A phenylalanine on a helical face of the target, just past a short proline-containing loop, offers an aromatic ring for an antibody to grip. The target is an HMA domain-containing protein from the Parcubacteria group, possibly one domain of it, and the binder is an antibody Fv. Every structure and binding outcome here comes from computation rather than experiment.

Target: MFTPINIILDKKKENPNFRIFNIQKKCIECEKIIFQELGIDKVKVLNIKNNIITVSCQNKTILNEIQLRKKTILNKIKTNKGYNIKNIKTV

Starting design: VH: EVQLVQSGAEVKKPGESLKISCKGSGYDFSKSFMGWVRQMPGEGLEWLGIIDAPDSETKYSPSFQGQVTISVDKSINTAYLHWSSLKASDTAMYFCARGLLERGEYYRYSLTLDPWGQGTLVTVSS VL: EIQMTQSPSTLSASVGDRVTITCRASQSVYNELAWYQQKPGKAPKLLIYKNSNLQSGVPSRFSASGSGTEFTLTISGLQPDDFATYYCQQDYVGILAFGQGTKVEIK

Predicted complex (target, then binder):
């Protein structure tokens, strides 16, 4: 089994803090809400930055459906979790 | 090189207080988490909590919230696990372990415990 | 919130055997999984990180794979030094969860 040195060194790049736990929690919660709205468990919320969530899915038709339902999804996120997400980016 | 050395075994009575220690060396203490893990006799591993050494922020297992206190003294690279009032059910082996966070893809990560201290046996009996 | 269930709880094997330990998460995990080895009276030792990467100094007879809810640790060609208890570990938002352990015993 080969483990490149740069992969080993990458585990030391990040100074630990609890901020990443909170960001991850929000991503997972948004992911669950999108699943509840679409009924499809294939969408990943990759990031929350500047109150914009970034989502991905292998099926681009699902990404288009997310954009069409964006207002409903953002309202559910606010209603259910209190997060004021401004927009959804698809990649 | 990287070592965590824990304080020695303790024999205590119910109701007594106790503070055990874990001293780190061979790494930058201010750039890691320190975690505490309990192992009751003959049982598996139970996570107690972690502390962010730079900021002294703690995150406890829900099962142990309010039962123990985790703290650090950065000036001597030492983490502590503290009970204000011990119970017989606190009898166990207690390990400290350095928490390492490694960023994965996007906001995924790996949080692992390496290395571990040698353990501190705490016995609480009448 | 993520519970990790290992199977089997105990496994009897002979030197030279191939053994497989399974770790099952109660829901699809977001983060990467680790494996630990613990011998009686000793602290656990990290074996595997990031689902499948061997920690430095770990023999190549150890391997791991999996994603989602199912993860395995495999020891190919079991050695006397490998009789120990093995734990999987995951975290969810800074809350760590261990499997209950799998004890590998000599047959």
């Amino acid at each position: 089994m080969f483990t490149p040195i740069n992969i080993i060194l990458d585990k030391k790049k990040e100074n630990p803090n609890f901020r990443i736990f909170n960001i991850q929690k929000k991503c997972i919660e948004c992911e669950k809400i999108i699943f509840q709205e679409l009924g499809i468990d294939k969408v990943k919320v990759l990031n929350i930055k500047n109150n914009i969530i970034t989502v991905s899915c292998q099926n681009k038709t699902i990404l288009n459906e997310i954009q069409l339902r964006k207002k409903t999804i953002l309202n559910k996120i606010k209603t259910n979790k209190g997060y004021n997400i401004k927009n959804i980016k698809t990649v | 090189e990287v070592q965590l050395v824990q304080s020695g075994a303790e024999v205590k009575k119910p109701g007594e207080s106790l503070k055990i220690s874990c001293k780190g060396s061979g790494y930058d203490f201010s750039k890691s988490f320190m975690g505490w893990v309990r192992q009751m006799p003959g049982e598996g591993l139970e996570w107690l909590g972690i502390i962010d050494a730079p900021d002294s922020e703690t995150k406890y297992s829900p099962s142990f919230q309010g039962q123990v206190t985790i703290s650090v003294d950065k000036s001597i690279n030492t983490a502590y696990l503290h009970w204000s009032s011990l119970k017989a059910s606190d009898t166990a082996m207690y390990f400290c372990a350095r928490g390492l966070l490694e960023r994965g893809e996007y906001y995924r990560y790996s949080l692992t415990l390496d290395p571990w201290g040698q353990g501190t046996l705490v016995t609480v009996s009448s | 919130e993520i519970q990790m269930t290992q199977s089997p709880s105990t496994l009897s094997a002979s030197v030279g055997d191939r053994v497989t330990i399974t770790c099952r998460a109660s829901q699809s995990v977001y983060n990467e999984l680790a494996w630990y080895q613990q011998k009686p009276g000793k602290a656990p030792k990290l074996l595997i990180y990031k689902n499948s990467n061997l920690q430095s100094g770990v023999p190549s007879r150890f391997s791991a794979s999996g994603s989602g809810t199912e993860f395995t640790l495999t020891i190919s060609g079991l050695q006397p030094d490998d009789f120990a208890t093995y734990y999987c570990q995951q975290d969810y938002v800074g809350i760590l969860a261990f499997g209950q352990g799998t004890k590998v015993e000599i047959k």

Numbering is sequential along each chain. H: and L: mark the heavy and light chains, and unprefixed residues belong to the target. Initially, CDR-H1 and CDR-H2 surround that phenylalanine, Phe18, while CDR-H3 reaches from Ile20 and Phe21 to Leu46 and the light chain meets Gln24 and Ile28. Each variant is built on and compared with the best design so far, called the reference.

With valine in place of H:Glu57, tyrosine in place of H:Leu111 and glutamine in place of L:Val93, binding would probably be severely compromised. The original residues touch Phe18 or Phe21. Larger, more polar groups may fit poorly against Phe21, but the variant has no reliable pose to show this.

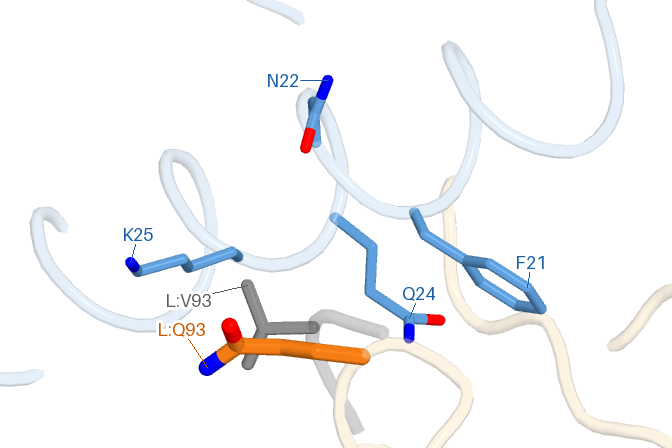
Glutamine in place of L:Val93 near Phe21, Gln24 and Lys25, with old side chains gray, new ones orange and target residues blue. Each close-up shows one of several predicted models, with close polar atoms joined by dashes; some don't hold up in repeat predictions, and the text doesn't count them.

The variant with serine in place of H:Asp52, glycine in place of H:Tyr106 and phenylalanine in place of H:Tyr109 wins on predicted affinity. In a shifted pose, H:Ser52 keeps Phe18 and hydrogen-bonds to the Pro16 backbone, while H:Gly106 largely gives up Leu46. H:Phe109 packs on Ile20 and binds Gln24 through its backbone. Removing a charge beside Phe18 may help, though no mutation is isolated. This variant becomes the reference.

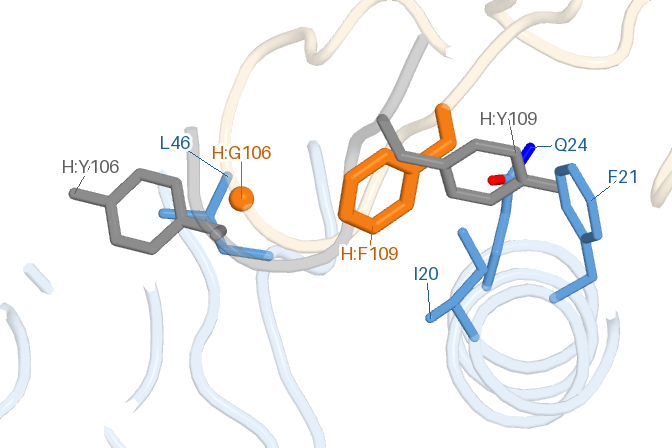
Phenylalanine in place of H:Tyr109 and glycine in place of H:Tyr106, with Ile20, Phe21, Gln24 and Leu46.

For tyrosine in place of H:Phe33, arginine in place of H:Leu111 and leucine in place of L:Val29, the model expects binding to fall. H:Tyr33 leaves Pro16, Asn17 and Phe18 for Phe21, which H:Arg111 no longer touches. L:Leu29 reaches Lys32, but H:Ser52 loses both its contacts, suggesting a loosened hold around Phe18.

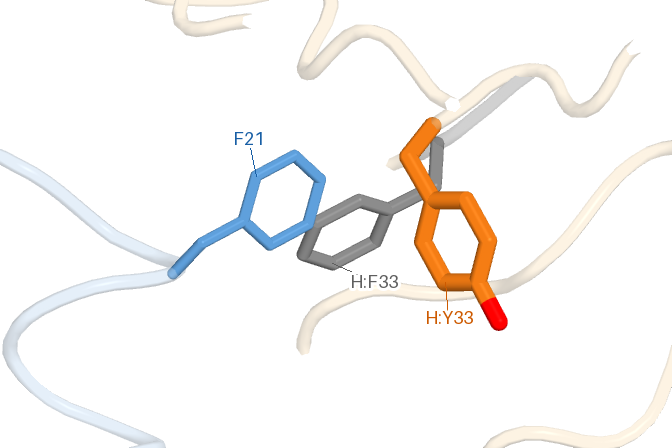
Tyrosine in place of H:Phe33 beside Phe21, with the old binder laid onto the new pose.

Tyrosine in place of H:Ile50, lysine in place of L:Gln27 and methionine in place of L:Val93 give a weaker predicted hit. H:Tyr50 only grazes Phe18, L:Lys27 makes no lasting contact, and L:Met93 trades Phe21 for Ile28. Longer side chains thus seem to cover the two target rings less well.

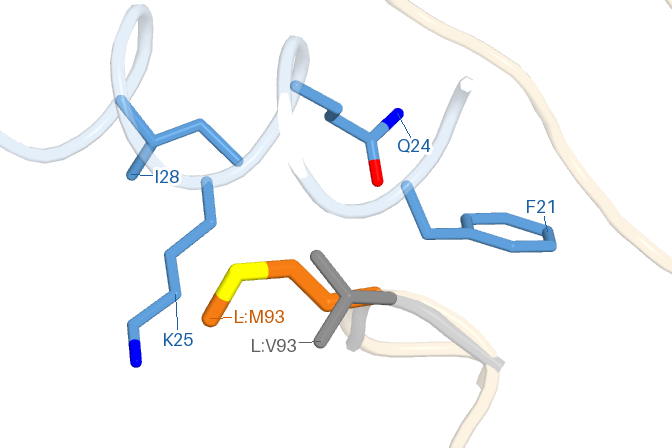
Methionine in place of L:Val93, with Phe21, Gln24, Lys25 and Ile28.

For tryptophan in place of H:Phe33, aspartate in place of H:Arg103 and tyrosine in place of H:Phe109, computed binding is much lower. The phenylalanines had covered Pro16 to Phe18 and Ile20, whereas H:Arg103 only brushed Leu9. Tryptophan may crowd the site, but no dependable pose emerges.

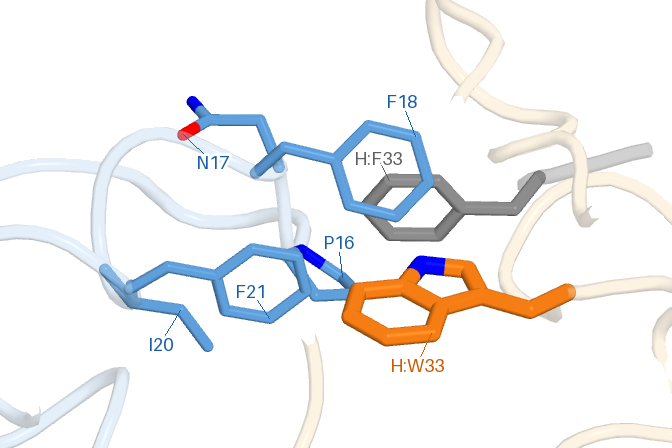
Tryptophan in place of H:Phe33, with Pro16, Asn17, Phe18, Ile20 and Phe21.

Introducing isoleucine in place of both H:Phe33 and H:Glu57, and asparagine in place of H:Tyr107, is predicted to lower binding. Both isoleucines touch Phe18, but position 33 loses Pro16 and Asn17, and the H:Ser52 hydrogen bond disappears. H:Asn107 keeps Ile23 and the backbone pairing with Leu46, and its new hydrogen bond to Asn47 apparently does not compensate.

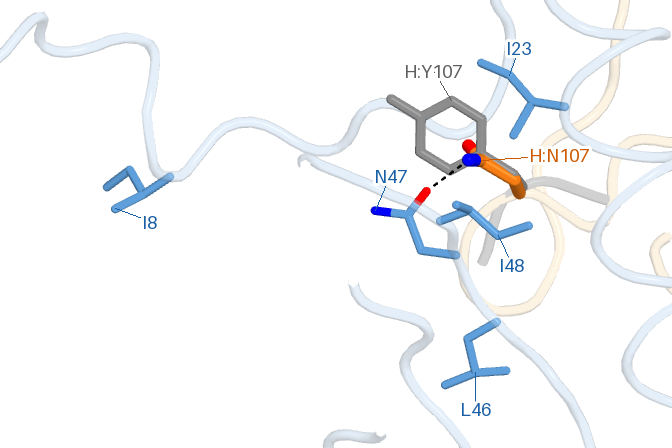
Asparagine in place of H:Tyr107, with Ile23, Leu46 and Asn47.

With lysine in place of H:Leu100 and arginine in place of L:Ser28, binding would probably improve. Position 100 has no stable target contact either way. The CDR-L1 serine barely reached Lys32, whereas the long, cationic arginine forms a salt bridge with Glu31 and a hydrogen bond to the Asp41 backbone, making it the likelier contributor. H:Tyr107 also gains contacts, and both mutations enter the reference.

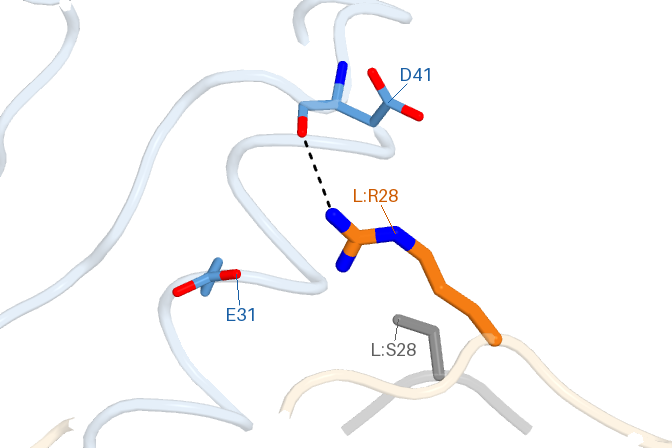
Arginine in place of L:Ser28, with Glu31 and Asp41.

The variant with arginine in place of H:Lys59 and glycine in place of L:Asn31 loses on predicted affinity. Arginine packs on Phe18 as lysine did, while glycine forfeits a hydrogen bond to Gln24, a possible cost in this setting.

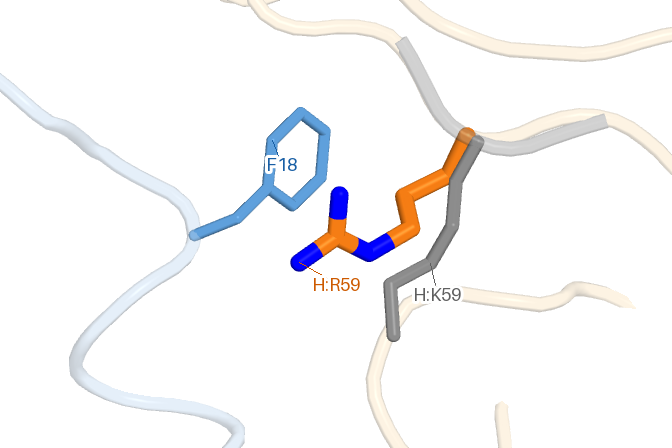
Arginine in place of H:Lys59 beside Phe18.

For threonine in place of H:Gly106, tyrosine in place of H:Phe109 and glutamate in place of L:Tyr30, the model expects binding to fall sharply. Position 106 loses its backbone pairing with Thr3, and position 109 loses Ile5 and Phe21. L:Tyr30 had packed on Ile28, Glu31 and Lys32, whereas glutamate holds none of them, perhaps because Glu31 repels it.

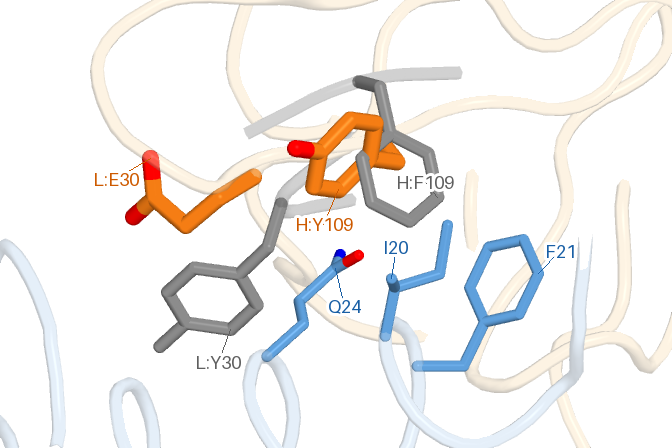
Tyrosine in place of H:Phe109 and glutamate in place of L:Tyr30, with Ile20, Phe21 and Gln24 and the old binder laid onto the new pose.

Arginine in place of H:Lys59 and glycine in place of L:Glu32 give a predicted hit comparable to the reference. Phe18 packing persists, and only a marginal contact with Lys44 is lost. The reference stays unchanged.

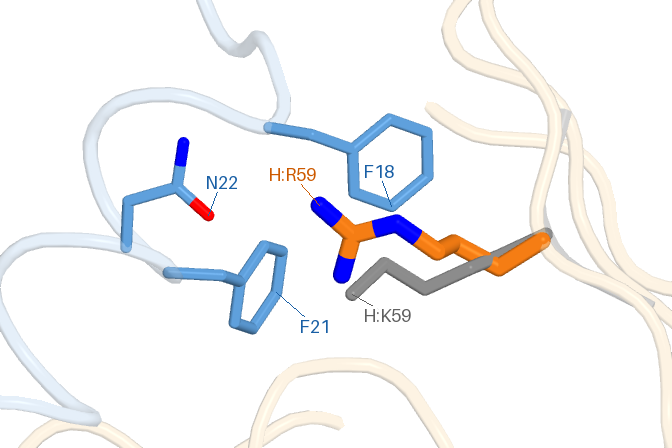
Arginine in place of H:Lys59, with Phe18, Phe21 and Asn22.

For serine in place of both H:Leu101 and H:Gly104, and aspartate in place of L:Tyr30, computed binding is far lower. H:Ser101 exchanges nonpolar packing on Pro16 and Ile20 for hydrogen bonds to Thr3, and the other two new residues have no steady partner. The pose moves, pulling H:Phe33 and H:Ile50 off Phe18. The added hydrogen bonds seem a poor substitute for the lost packing.

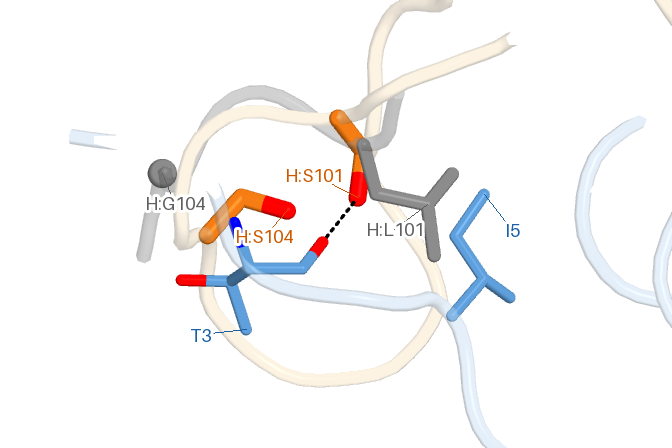
Serine in place of H:Leu101 and H:Gly104, with Thr3 and Ile5 and the old binder laid onto the new pose.

Introducing arginine in place of H:Lys59 and glycine in place of both L:Asn31 and L:Glu32 is predicted to raise binding. Arginine again packs on Phe18, and the glycines give up Gln24 and Lys44, so the contacts do not explain the gain. Since neither glycine helped alongside the arginine without the other, the pair may let CDR-L1 settle differently. All three mutations are carried forward.

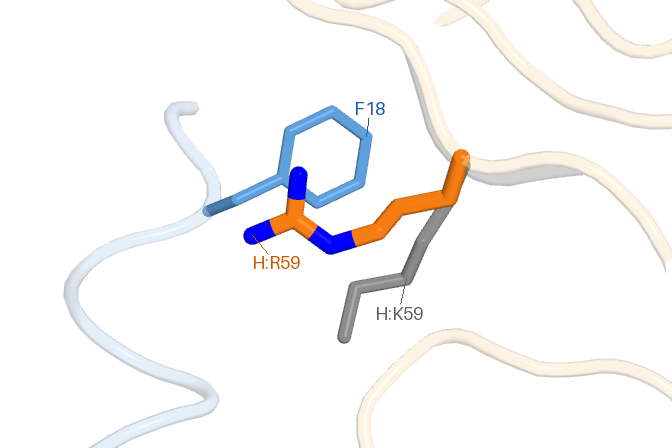
Arginine in place of H:Lys59 next to Phe18.

With glutamine in place of H:Glu57 and aspartate in place of H:Thr112, binding would probably stay about the same. Glutamine preserves Phe18 packing, suggesting that the charge at 57 matters little, and position 112 remains out of contact. Neither is retained.

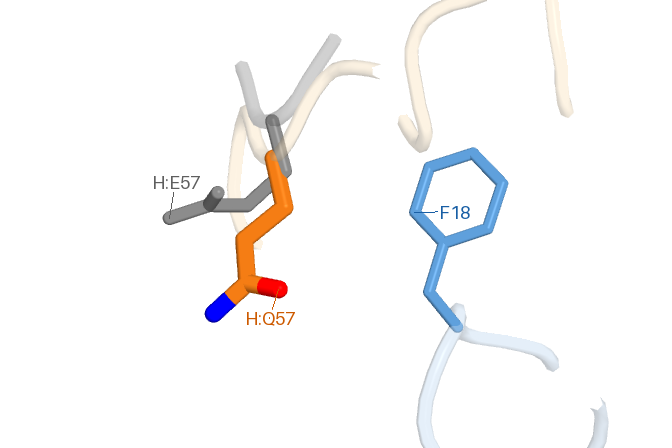
Glutamine in place of H:Glu57 beside Phe18.

The variant with glycine in place of H:Phe109, isoleucine in place of H:Leu111 and alanine in place of L:Tyr30 loses heavily on predicted affinity. Two rings disappear, one from Ile20, Phe21 and Gln24, the other from Gln24, Cys27, Ile28 and Glu31, along with its hydrogen bond to the Val45 backbone. H:Ile111 packs on Phe21 but probably cannot replace so much surface.

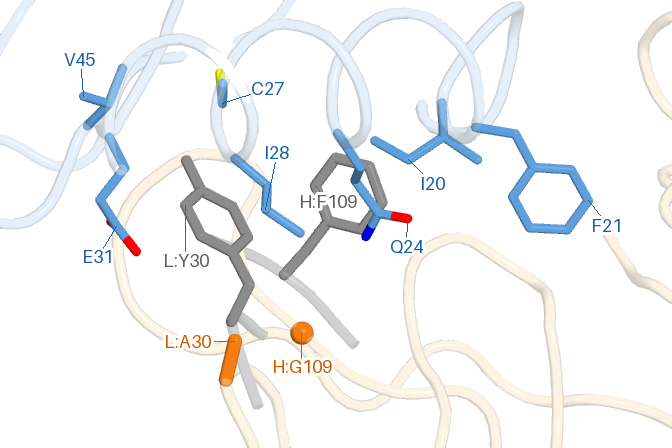
Alanine in place of L:Tyr30 and glycine in place of H:Phe109, with Ile20, Phe21, Gln24, Cys27, Ile28, Glu31 and Val45.

For leucine in place of H:Phe33 and tyrosine in place of both H:Arg108 and H:Phe109, the model expects binding to fall. H:Leu33 keeps only Phe18, and H:Tyr109 only Ile20. H:Tyr108 gives up a salt bridge with Glu31 and takes over much of the patch L:Tyr30 occupied. In the shifted pose, L:Arg28 loses its Asp41 salt bridge and approaches the like-charged Lys44.

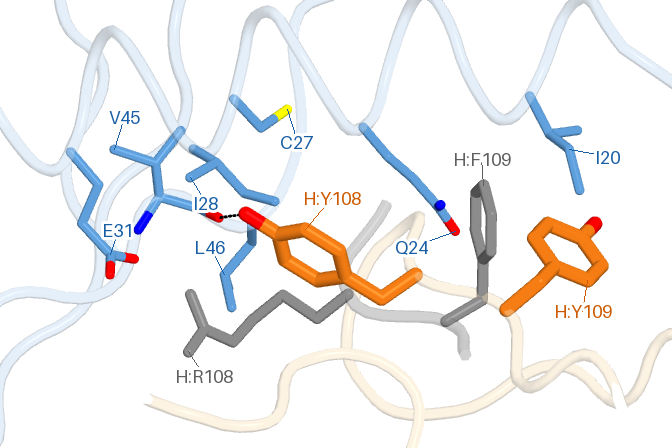
Tyrosine in place of H:Arg108 and H:Phe109, with Ile20, Gln24, Cys27, Ile28, Glu31 and Val45.

Phenylalanine in place of H:Ser32, aspartate in place of H:Gly104 and methionine in place of L:Arg28 give a weaker predicted hit. Positions 32 and 104 make little contact before or after. Neutral methionine cannot keep the salt bridges to Glu31 and Asp41, the most plausible cause.

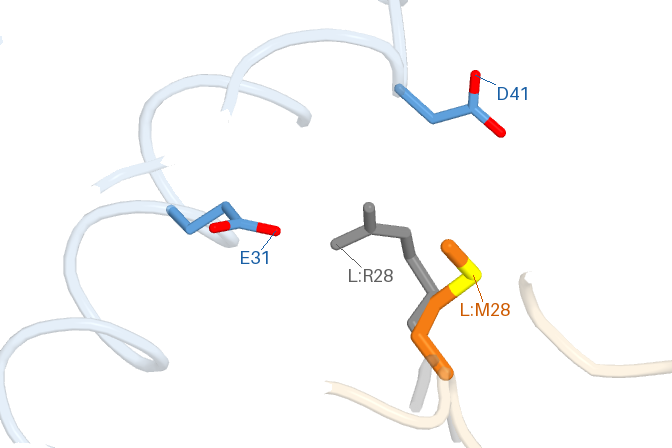
Methionine in place of L:Arg28, with Glu31 and Asp41.

For valine in place of H:Phe33, lysine in place of H:Arg59 and tyrosine in place of H:Arg108, computed binding is lower. H:Lys59 touches both Phe18 and Phe21, but H:Val33 loses Pro16 and Asn17, and H:Tyr108 again trades the Glu31 salt bridge for helix packing. Either loss could be responsible.

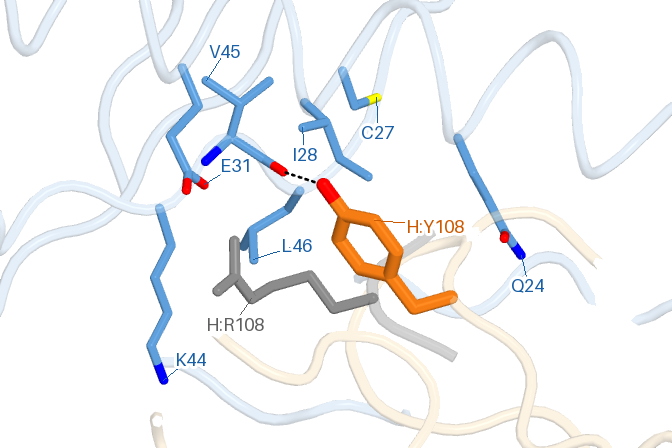
Tyrosine in place of H:Arg108, with Gln24, Cys27, Ile28, Glu31, Lys44 and Val45.

The best design carries H:Ser52, H:Arg59, H:Lys100, H:Gly106, H:Phe109, L:Arg28, L:Gly31 and L:Gly32. Its interface is confidently modelled, and it is predicted to bind far better than the start.

Final design: VH: EVQLVQSGAEVKKPGESLKISCKGSGYDFSKSFMGWVRQMPGEGLEWLGIISAPDSETRYSPSFQGQVTISVDKSINTAYLHWSSLKASDTAMYFCARGKLERGEGYRFSLTLDPWGQGTLVTVSS VL: EIQMTQSPSTLSASVGDRVTITCRASQRVYGGLAWYQQKPGKAPKLLIYKNSNLQSGVPSRFSASGSGTEFTLTISGLQPDDFATYYCQQDYVGILAFGQGTKVEIK

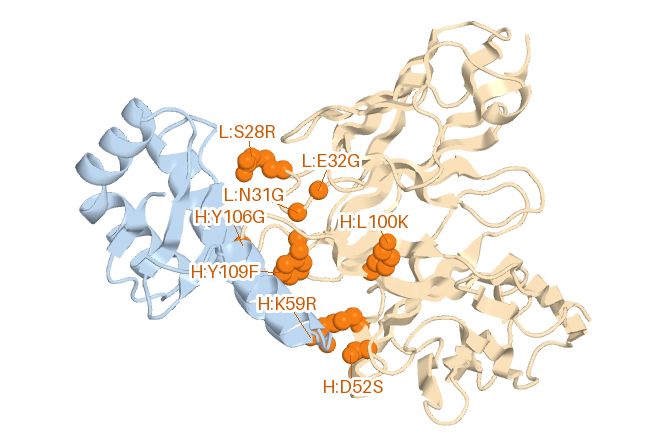
The final complex, with the target pale blue, the binder pale orange and side chains that differ from the start as orange spheres.

The predictions favor close packing around Phe18, with phenylalanine at H:33, isoleucine at H:50 and a small serine at H:52 that bonds to the Pro16 backbone. Along the helix they favor nonpolar H:Leu101, H:Phe109 and L:Val93 over Ile20 and Phe21, with H:Tyr107 bridging to the Leu46 strand and L:Tyr30 covering Cys27 and Ile28. The acidic Glu31 and Asp41 are best met by arginines, at L:28 and H:108. Glycines at L:31 and L:32 are favored only as a pair, tested alongside H:Arg59.

The changes to avoid are replacing H:Phe33, putting an acidic or small residue at L:30, and removing those two arginines. Restoring tyrosine at H:109 also accompanies only predicted losses. Because mutations come in groups, these preferences remain inferences, strongest where several variants agree.